The target is an HTH araC/xylS-type domain-containing protein from a Lachnospiraceae bacterium.

Target sequence: MQEDDLKESPGMIRREVYEAHRYITEHFMEPLTWENVADHIGLSGNYLRSLYMEVYAESLSHTITDCRMRFAARLLVTTTRQVQEIGDEAMFGDTAYFCRKFKAWYGMTPTQYRKKYSCVGNCENFVERIRAAGEE

Starting binder sequence: SEEEGRAIARELYEKVKPGVDPFKPPTADEIAKLIAKNLSPEELEELAKSPEAFQEFIKELFSLLN

In silico complex, binder last:
């Protein structure tokens, strides 16, 4: 092992961490471990985990959940799919669990999120949110 | 038109892109704030007159930022 690999400068942006994040965002519906992500990058799993925590301050599980939550949130805003269907597509299997997790993540239920931000069948609420934000 | 909405979304995206953290995409509330800071009230109201254009604007902007 080269000593330079152990003495990275503080604040240096790691290309490997960005590549790992991109891989996770492209594969978040698949079973991921630090080992299989690191194999893609050409690093050991433990080393990648350490670098990732340094840059993102997040676990792999948290990053995957965040990707799945953003996926669900996009569908709530841009489609009329049922909350149950969206939860299933986001890999949460149980609608009640999905709703609780979504609320923990975004501070509101999927139904409330859709009502506030959807633009498929009712754009007026989102327009009002933009107007309100402009008063700040 | 739908294409006008998508074009406005791309234009706004290019304007805000330098300040967006690619590792922490904005929430829907933060996107509403980004729109408010970068579209005048007059531009917002004109876009909102066409539900189809506004809908595609939002859909495209969410796609670009997430």
């Amino acid at each position: 092992m080269q000593e330079d690999d152990l003495k990275e400068s503080p604040g240096m942006i790691r290309r490997e961490v960005y590549e790992a994040h991109r891989y996770i965002t492209e594969h978040f519906m698949e079973p991921l471990t630090w080992e299989n992500v690191a194999d893609h990058i050409g690093l050991s799993g433990n080393y990648l985990r350490s670098l990732y925590m340094e840059v993102y301050a997040e676990s792999l599980s948290h990053t995957i959940t965040d990707c799945r939550m953003r996926f669900a949130a996009r569908l709530l805003v841009t489609t009329t799919r049922q909350v149950q269907e969206i939860g299933d597509e986001a890999m949460f299997g149980d609608t009640a669990y999905f709703c609780r997790k979504f609320k923990a993540w975004y501070g509101m239920t999927p139904t409330q999120y859709r009502k506030k931000y959807s633009c498929v069948g009712n754009c007026e609420n989102f327009v009002e949110r933009i107007r309100a934000a402009g008063e700040e | 038109s739908e294409e006008e909405g998508r074009a406005i979304a791309r234009e706004l995206y290019e304007k805000v892109k330098p300040g967006v953290d690619p590792f922490k995409p904005p929430t829907a509330d933060e996107i509403a704030k980004l729109i408010a800071k970068n579209l005048s009230p007059e531009e917002l109201e004109e876009l909102a007159k066409s539900p189809e254009a506004f809908q595609e604007f939002i859909k495209e902007l969410f796609s670009l930022l997430n």

None of these binders has been made or assayed, so every structure and outcome is a computed prediction.

## Mutant 1

How do D29->Y in helix 2 and L44->N in helix 3 affect the starting binder, our first template?

Result: The pair is predicted to be severely damaging. In the template, D29 grazes the target's Y117 and L44 rests against its I130. The mutant has no reliable pose. Burying a polar asparagine in place of leucine could be costly, but either substitution might be responsible.

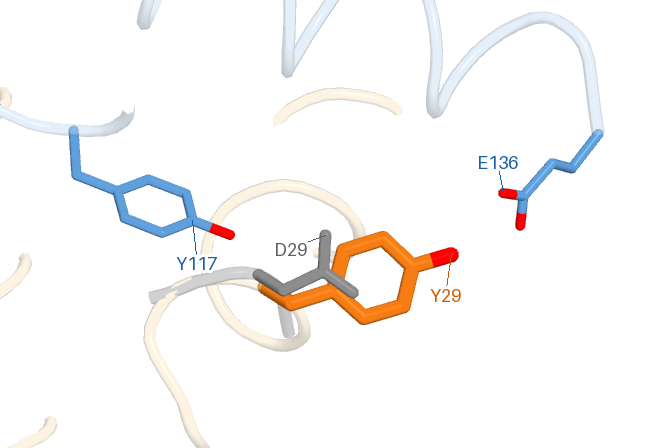
D29->Y overlaid on the template's pose near Y117 and E136, with the old side chain gray, the new one orange and target residues blue. The close-ups each come from a single predicted structure, whose polar contacts are dashed; the text goes by what most predictions agree on, which may be fewer bonds.

## Mutant 2

What follows from F23->K, in the binder loop before helix 2?

Result: This substitution is predicted to be advantageous. F23 lies against the target's Y18, H21 and Y56, whereas K23 has no lasting partner. Neighboring K24, however, gains packing against target residues D66 and C67 and a salt bridge to D66. Releasing the aromatic ring may let the loop settle more favorably, outweighing lost contacts such as binder A36 with target I130. This mutant becomes the template.

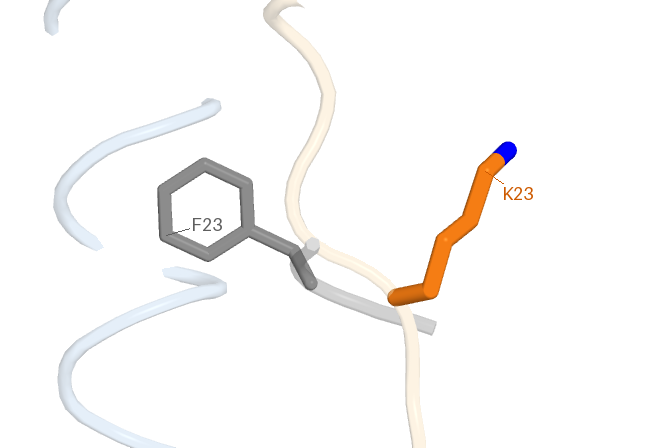
F23->K with the old binder overlaid on the new pose, and no target residue near enough to draw.

## Mutant 3

What does I58->V do in the binder's helix 4?

Result: The shorter side chain is predicted to be damaging. Valine still meets the target's C119 and F126, as isoleucine does, but binder A28 loses touch with F126. Removing a methyl group may loosen this hydrophobic cluster. The template keeps I58.

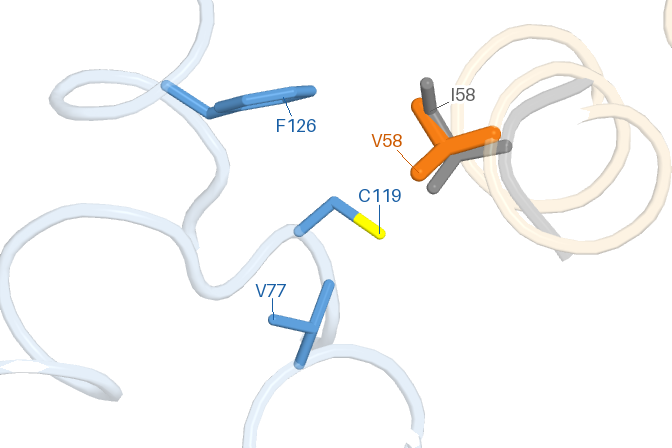
I58->V beside target residues V77, C119 and F126.

## Mutant 4

How does the binder fare with E45->D in helix 3 and Q55->M in helix 4?

Result: Together they are predicted to be highly damaging. D45 preserves the salt bridge to the target's R131, and M55 adds target V120 to the existing C119 contact. Farther away, binder K24 loses its hold on target D66 and C67. The local contacts do not explain the decline, and neither substitution is carried forward.

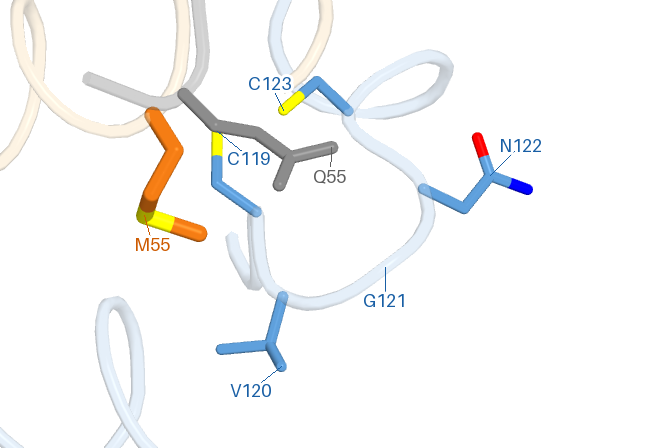
Q55->M with target residues C119, V120, G121, N122 and C123.

## Mutant 5

What happens when E45->D is paired with E30->S in the binder's helix 2?

Result: This combination is predicted to be very damaging, and no dependable pose emerges. The template's E30 and E45 form salt bridges with the target's R70 and R131, respectively. Serine removes a charge, while aspartate shortens the other's reach. E45->D also appears in mutant 4, which makes it suspect, but neither mutant isolates it.

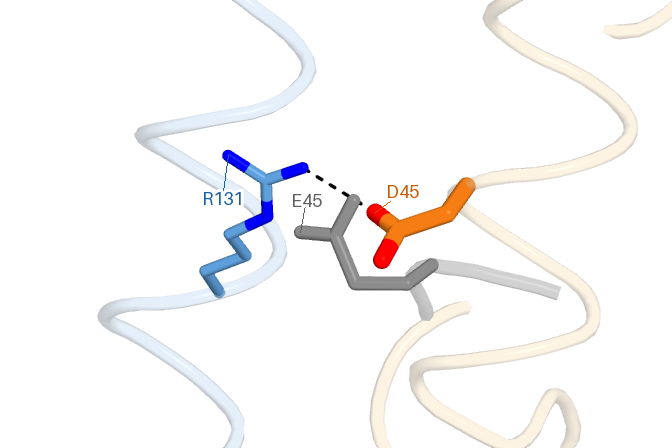
E45->D next to the target's R131.

## Mutant 6

What is the effect of K24->R and P25->Q, side by side in the binder loop?

Result: The pair is predicted to be strongly advantageous. Like lysine, R24 forms salt bridges with the target's E58 and D66 and packs against its C67 and R70. It also reaches target H21 with packing and a hydrogen bond, and the close like-charge approach to R70 disappears.

Q25 keeps proline's packing and backbone hydrogen bond with R70, gives up C67, and adds packing and a hydrogen bond to target R74. Long side chains with hydrogen-bonding tips appear to suit this charged patch, although the credit cannot be divided here. Both substitutions enter the template.

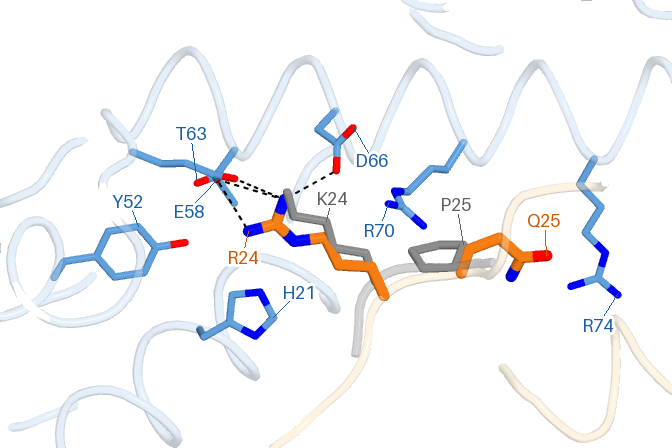
K24->R and P25->Q among target residues H21, Y52, E58, T63, D66, R70 and R74.

## Mutant 7

How does L44->M affect the binder's helix 3?

Result: Though chemically conservative, it is predicted to be severely damaging. L44 nestles against the target's V127 and I130, while the methionine mutant cannot be placed with confidence. Hydrophobicity alone seems insufficient, and leucine's branched shape may matter both here and in mutant 1.

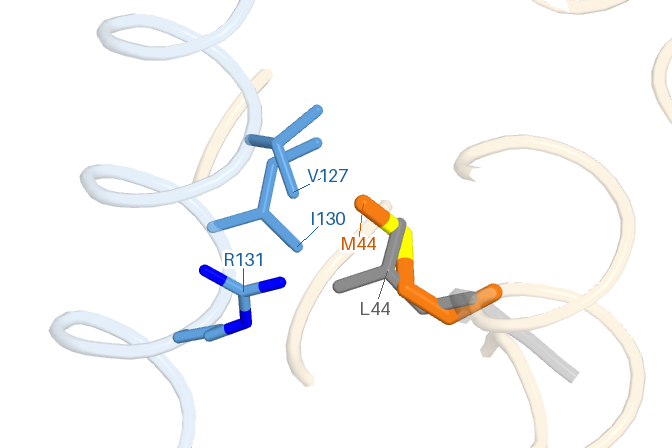
L44->M overlaid on the template's pose near target residues V127, I130 and R131.

## Mutant 8

What do K59->L and F62->I do together in the binder's helix 4?

Result: They are predicted to be highly damaging. L59 extends lysine's contact with the target's T78 to R74 and V77, the patch that F62 covers in the template. I62 leaves that patch and only brushes target Y113. The binder shifts, and its D21 and P22 part from target Y18, with P22 also leaving R22. Losing the broad aromatic ring is a plausible cause, but the substitutions are not separated.

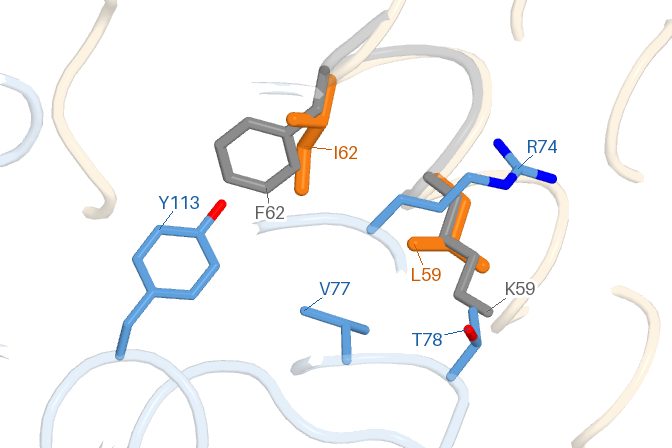
F62->I and K59->L near target residues R74, V77, T78 and Y113, with the old binder overlaid on the new pose.

## Mutant 9

What comes of K33->I in the binder's helix 2?

Result: Isoleucine here is predicted to be very damaging. K33 sits close to the target's R129, so removing its positive charge might seem helpful, yet the mutant has no trustworthy pose. The contacts offer no explanation. One possibility is that beta-branched isoleucine supports the helix less well than lysine.

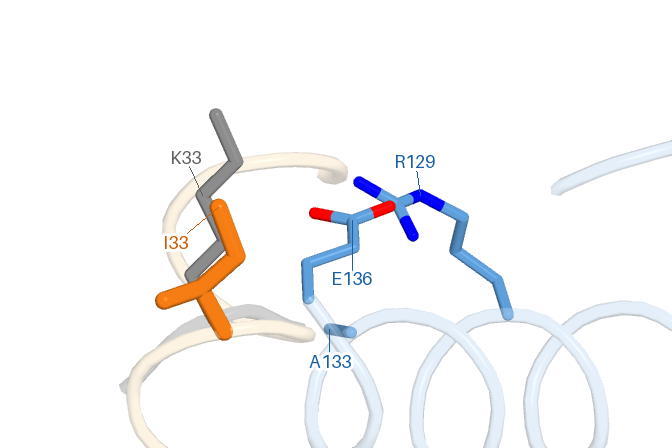
K33->I overlaid on the template's pose near target residues R129, A133 and E136.

## Mutant 10

How does the binder respond to Q25->A in its loop?

Result: The truncation is predicted to be strongly damaging. Alanine retains the backbone hydrogen bond to the target's R70, but loses the packing against R70 and R74 and the hydrogen bond to R74. Binder L44 and F54 also lose target V127 and F126, respectively. This single substitution suggests that glutamine's side chain contributes well beyond the backbone bond.

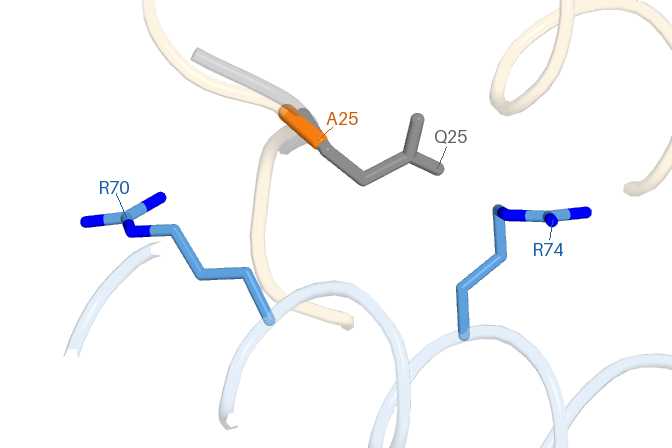
Q25->A beside the target's R70 and R74.

## Mutant 11

What happens with T27->I at the end of the binder loop and A28->Y in helix 2?

Result: These substitutions are predicted to be severely damaging, leaving the pose uncertain. In the template, T27 touches the target's R70 and Y106. A28 tucks against target Y113 and Y117, with a backbone hydrogen bond to Y113. Tyrosine may be too large for that space, though losing threonine's hydroxyl near the start of a helix could also hurt.

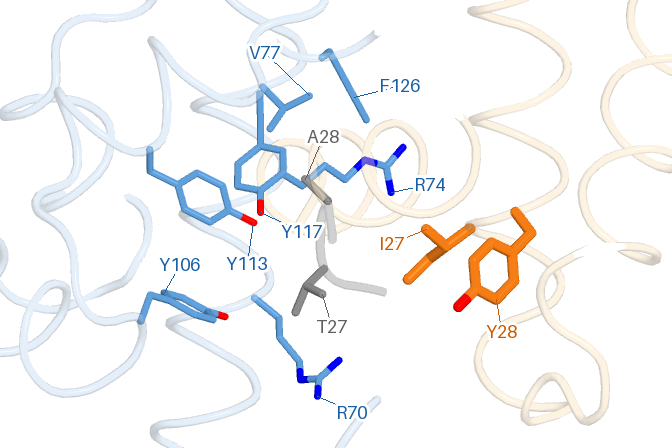
A28->Y and T27->I overlaid on the template's pose, with target residues including R70, Y106, Y113 and Y117.

## Mutant 12

What is the effect of E30->V in the binder's helix 2?

Result: Valine is predicted to be highly damaging. The salt bridge from E30 to the target's R70 disappears, and V30 finds no stable partner. Binder D21 and P22 again lose their target contacts. The acidic side chain probably helps anchor this region, consistent with mutant 5.

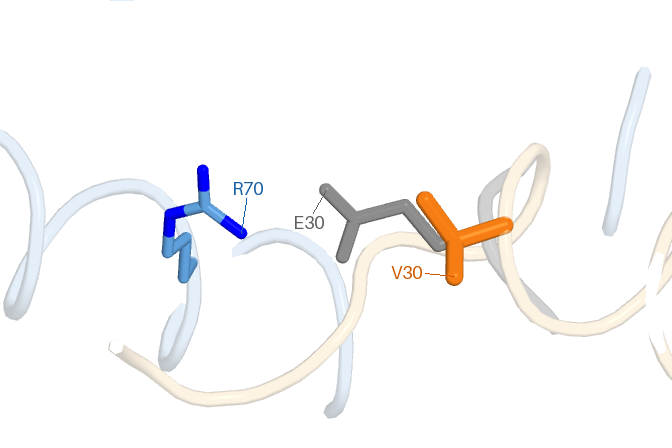
E30->V near the target's R70.

## Mutant 13

How does Q55->H play out in the binder's helix 4?

Result: The substitution is predicted to be very damaging. Q55 lies against the target's C119 and V120, while H55 keeps V120 and trades C119 for C123. Elsewhere, binder T27 and A28 stop packing against target Y106 and Y113, respectively. Glutamine may fit this target loop in a way that neither histidine nor mutant 4's methionine reproduces.

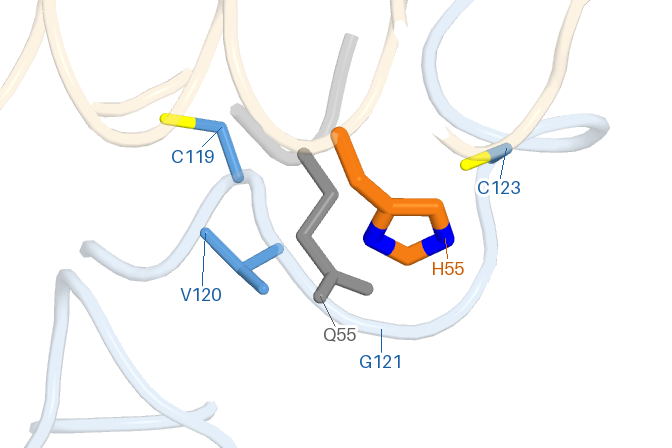
Q55->H with target residues C119, V120, G121 and C123.

## Mutant 14

What follows from P26->A in the binder loop together with L44->R in helix 3?

Result: The combination is predicted to be severely damaging, with no reliable placement on the target. P26 only skims target R70, but may stiffen the loop. Arginine at 44 would bring a positive charge to the target's nonpolar V127 and I130, near its R131. Either substitution could contribute, although the outcome fits the earlier sensitivity at L44.

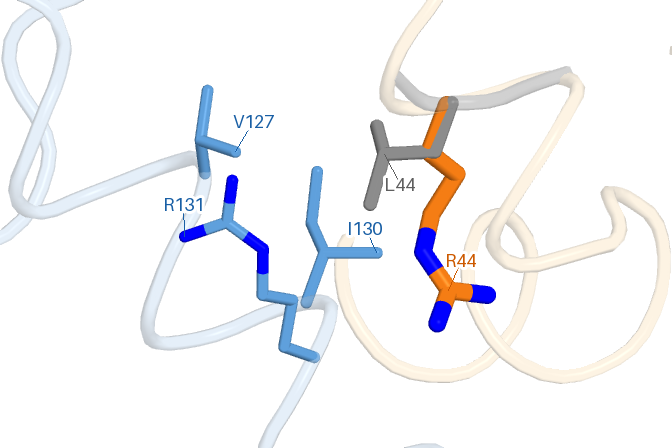
L44->R overlaid on the template's pose near target residues V127, I130 and R131.

## Mutant 15

What does E30->L do in the binder's helix 2?

Result: Leucine is predicted to be strongly damaging, and the pose is unresolved. It cannot replace glutamate's salt bridge with the target's R70. Because leucine favors helices, poor helix formation is an unlikely general explanation at this position. What serine, valine and leucine all lack is the negative charge.

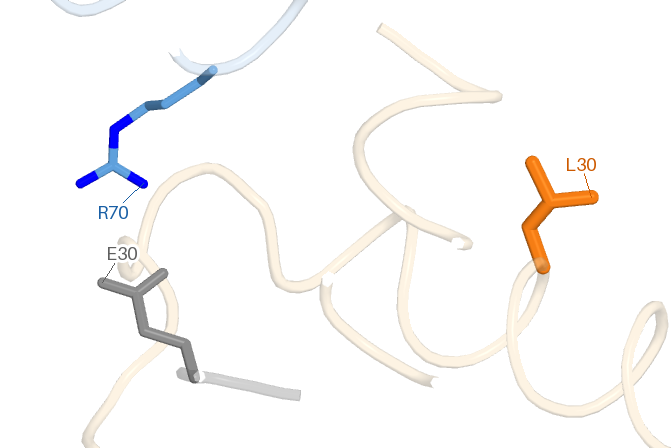
E30->L overlaid on the template's pose beside the target's R70.

## Mutant 16

How does the binder fare with D29->L in helix 2?

Result: This mutant is predicted to be damaging, though less so than most. In the current template, D29 packs against and hydrogen-bonds to the target's Y117 and forms a salt bridge with its R129. L29 merely grazes Y117. New contacts, including a hydrogen bond from binder Q55 to the backbone of target G121, apparently do not make up for the lost polar interactions.

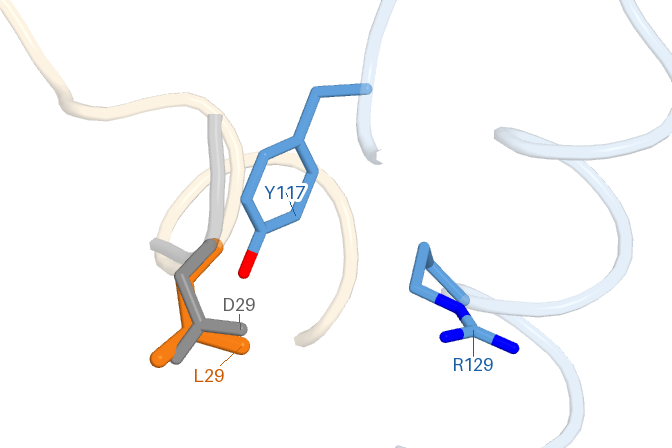
D29->L with the target's Y117 and R129.

## Mutant 17

What happens with A28->F in the binder's helix 2?

Result: The substitution is predicted to be highly damaging. F28 keeps alanine's packing with the target's Y113 and Y117 and adds V77 and F126. However, the backbone hydrogen bond to Y113 is lost, as are the target contacts of binder D21 and P22. The ring may wedge the binder away from its preferred position, as tyrosine might in mutant 11.

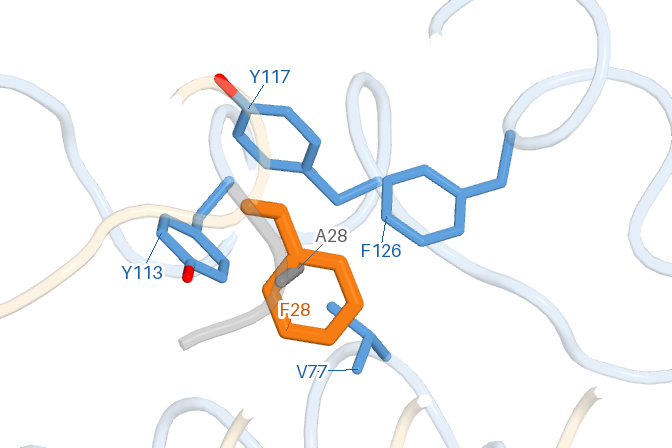
A28->F among target residues V77, Y113, Y117 and F126.

## What the predictions favor

The best design is mutant 6, carrying F23->K, K24->R and P25->Q. It has a confidently modelled interface and is predicted to be a large improvement on the start.

Final binder sequence: SEEEGRAIARELYEKVKPGVDPKRQPTADEIAKLIAKNLSPEELEELAKSPEAFQEFIKELFSLLN

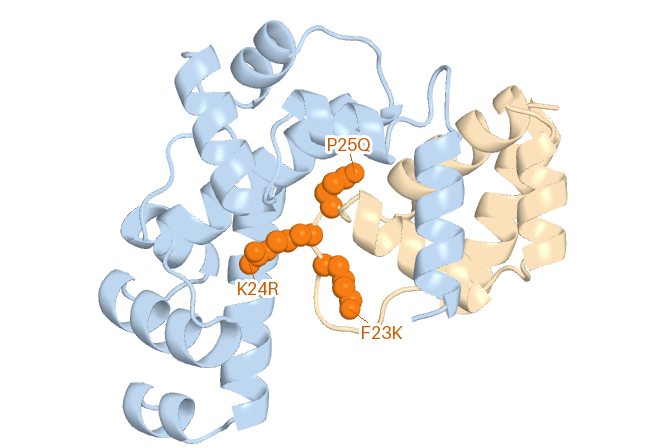
The final complex, with the target pale blue, the binder pale orange and side chains that differ from the start as orange spheres.

Around the target's charged patch, the predictions favor long polar binder side chains: R24 for H21, E58 and D66, and Q25 for R70 and R74. Lysine is preferred to phenylalanine at binder position 23, apparently indirectly. Acidic binder residues answer the target's arginines, with E30 facing R70, D29 facing R129 and E45 facing R131, although E45 is never varied alone.

On the target's nonpolar surface, the predictions favor a precise fit. Binder L44 covers V127 and I130, I58 meets C119 and F126, and F54, never substituted, spans all of these. Binder F62 lies across R74, V77 and T78, while Q55 suits the loop at C119 and V120. Small A28 allows a close approach to Y113 and Y117.

The substitutions to avoid in the binder are aromatic bulk at 28, nonpolar replacements for D29 or E30, shortening Q25 or I58, and even conservative exchanges at L44. K33 and Q55 are also best retained. Extra local packing is not favored when contacts elsewhere along the interface are lost with it.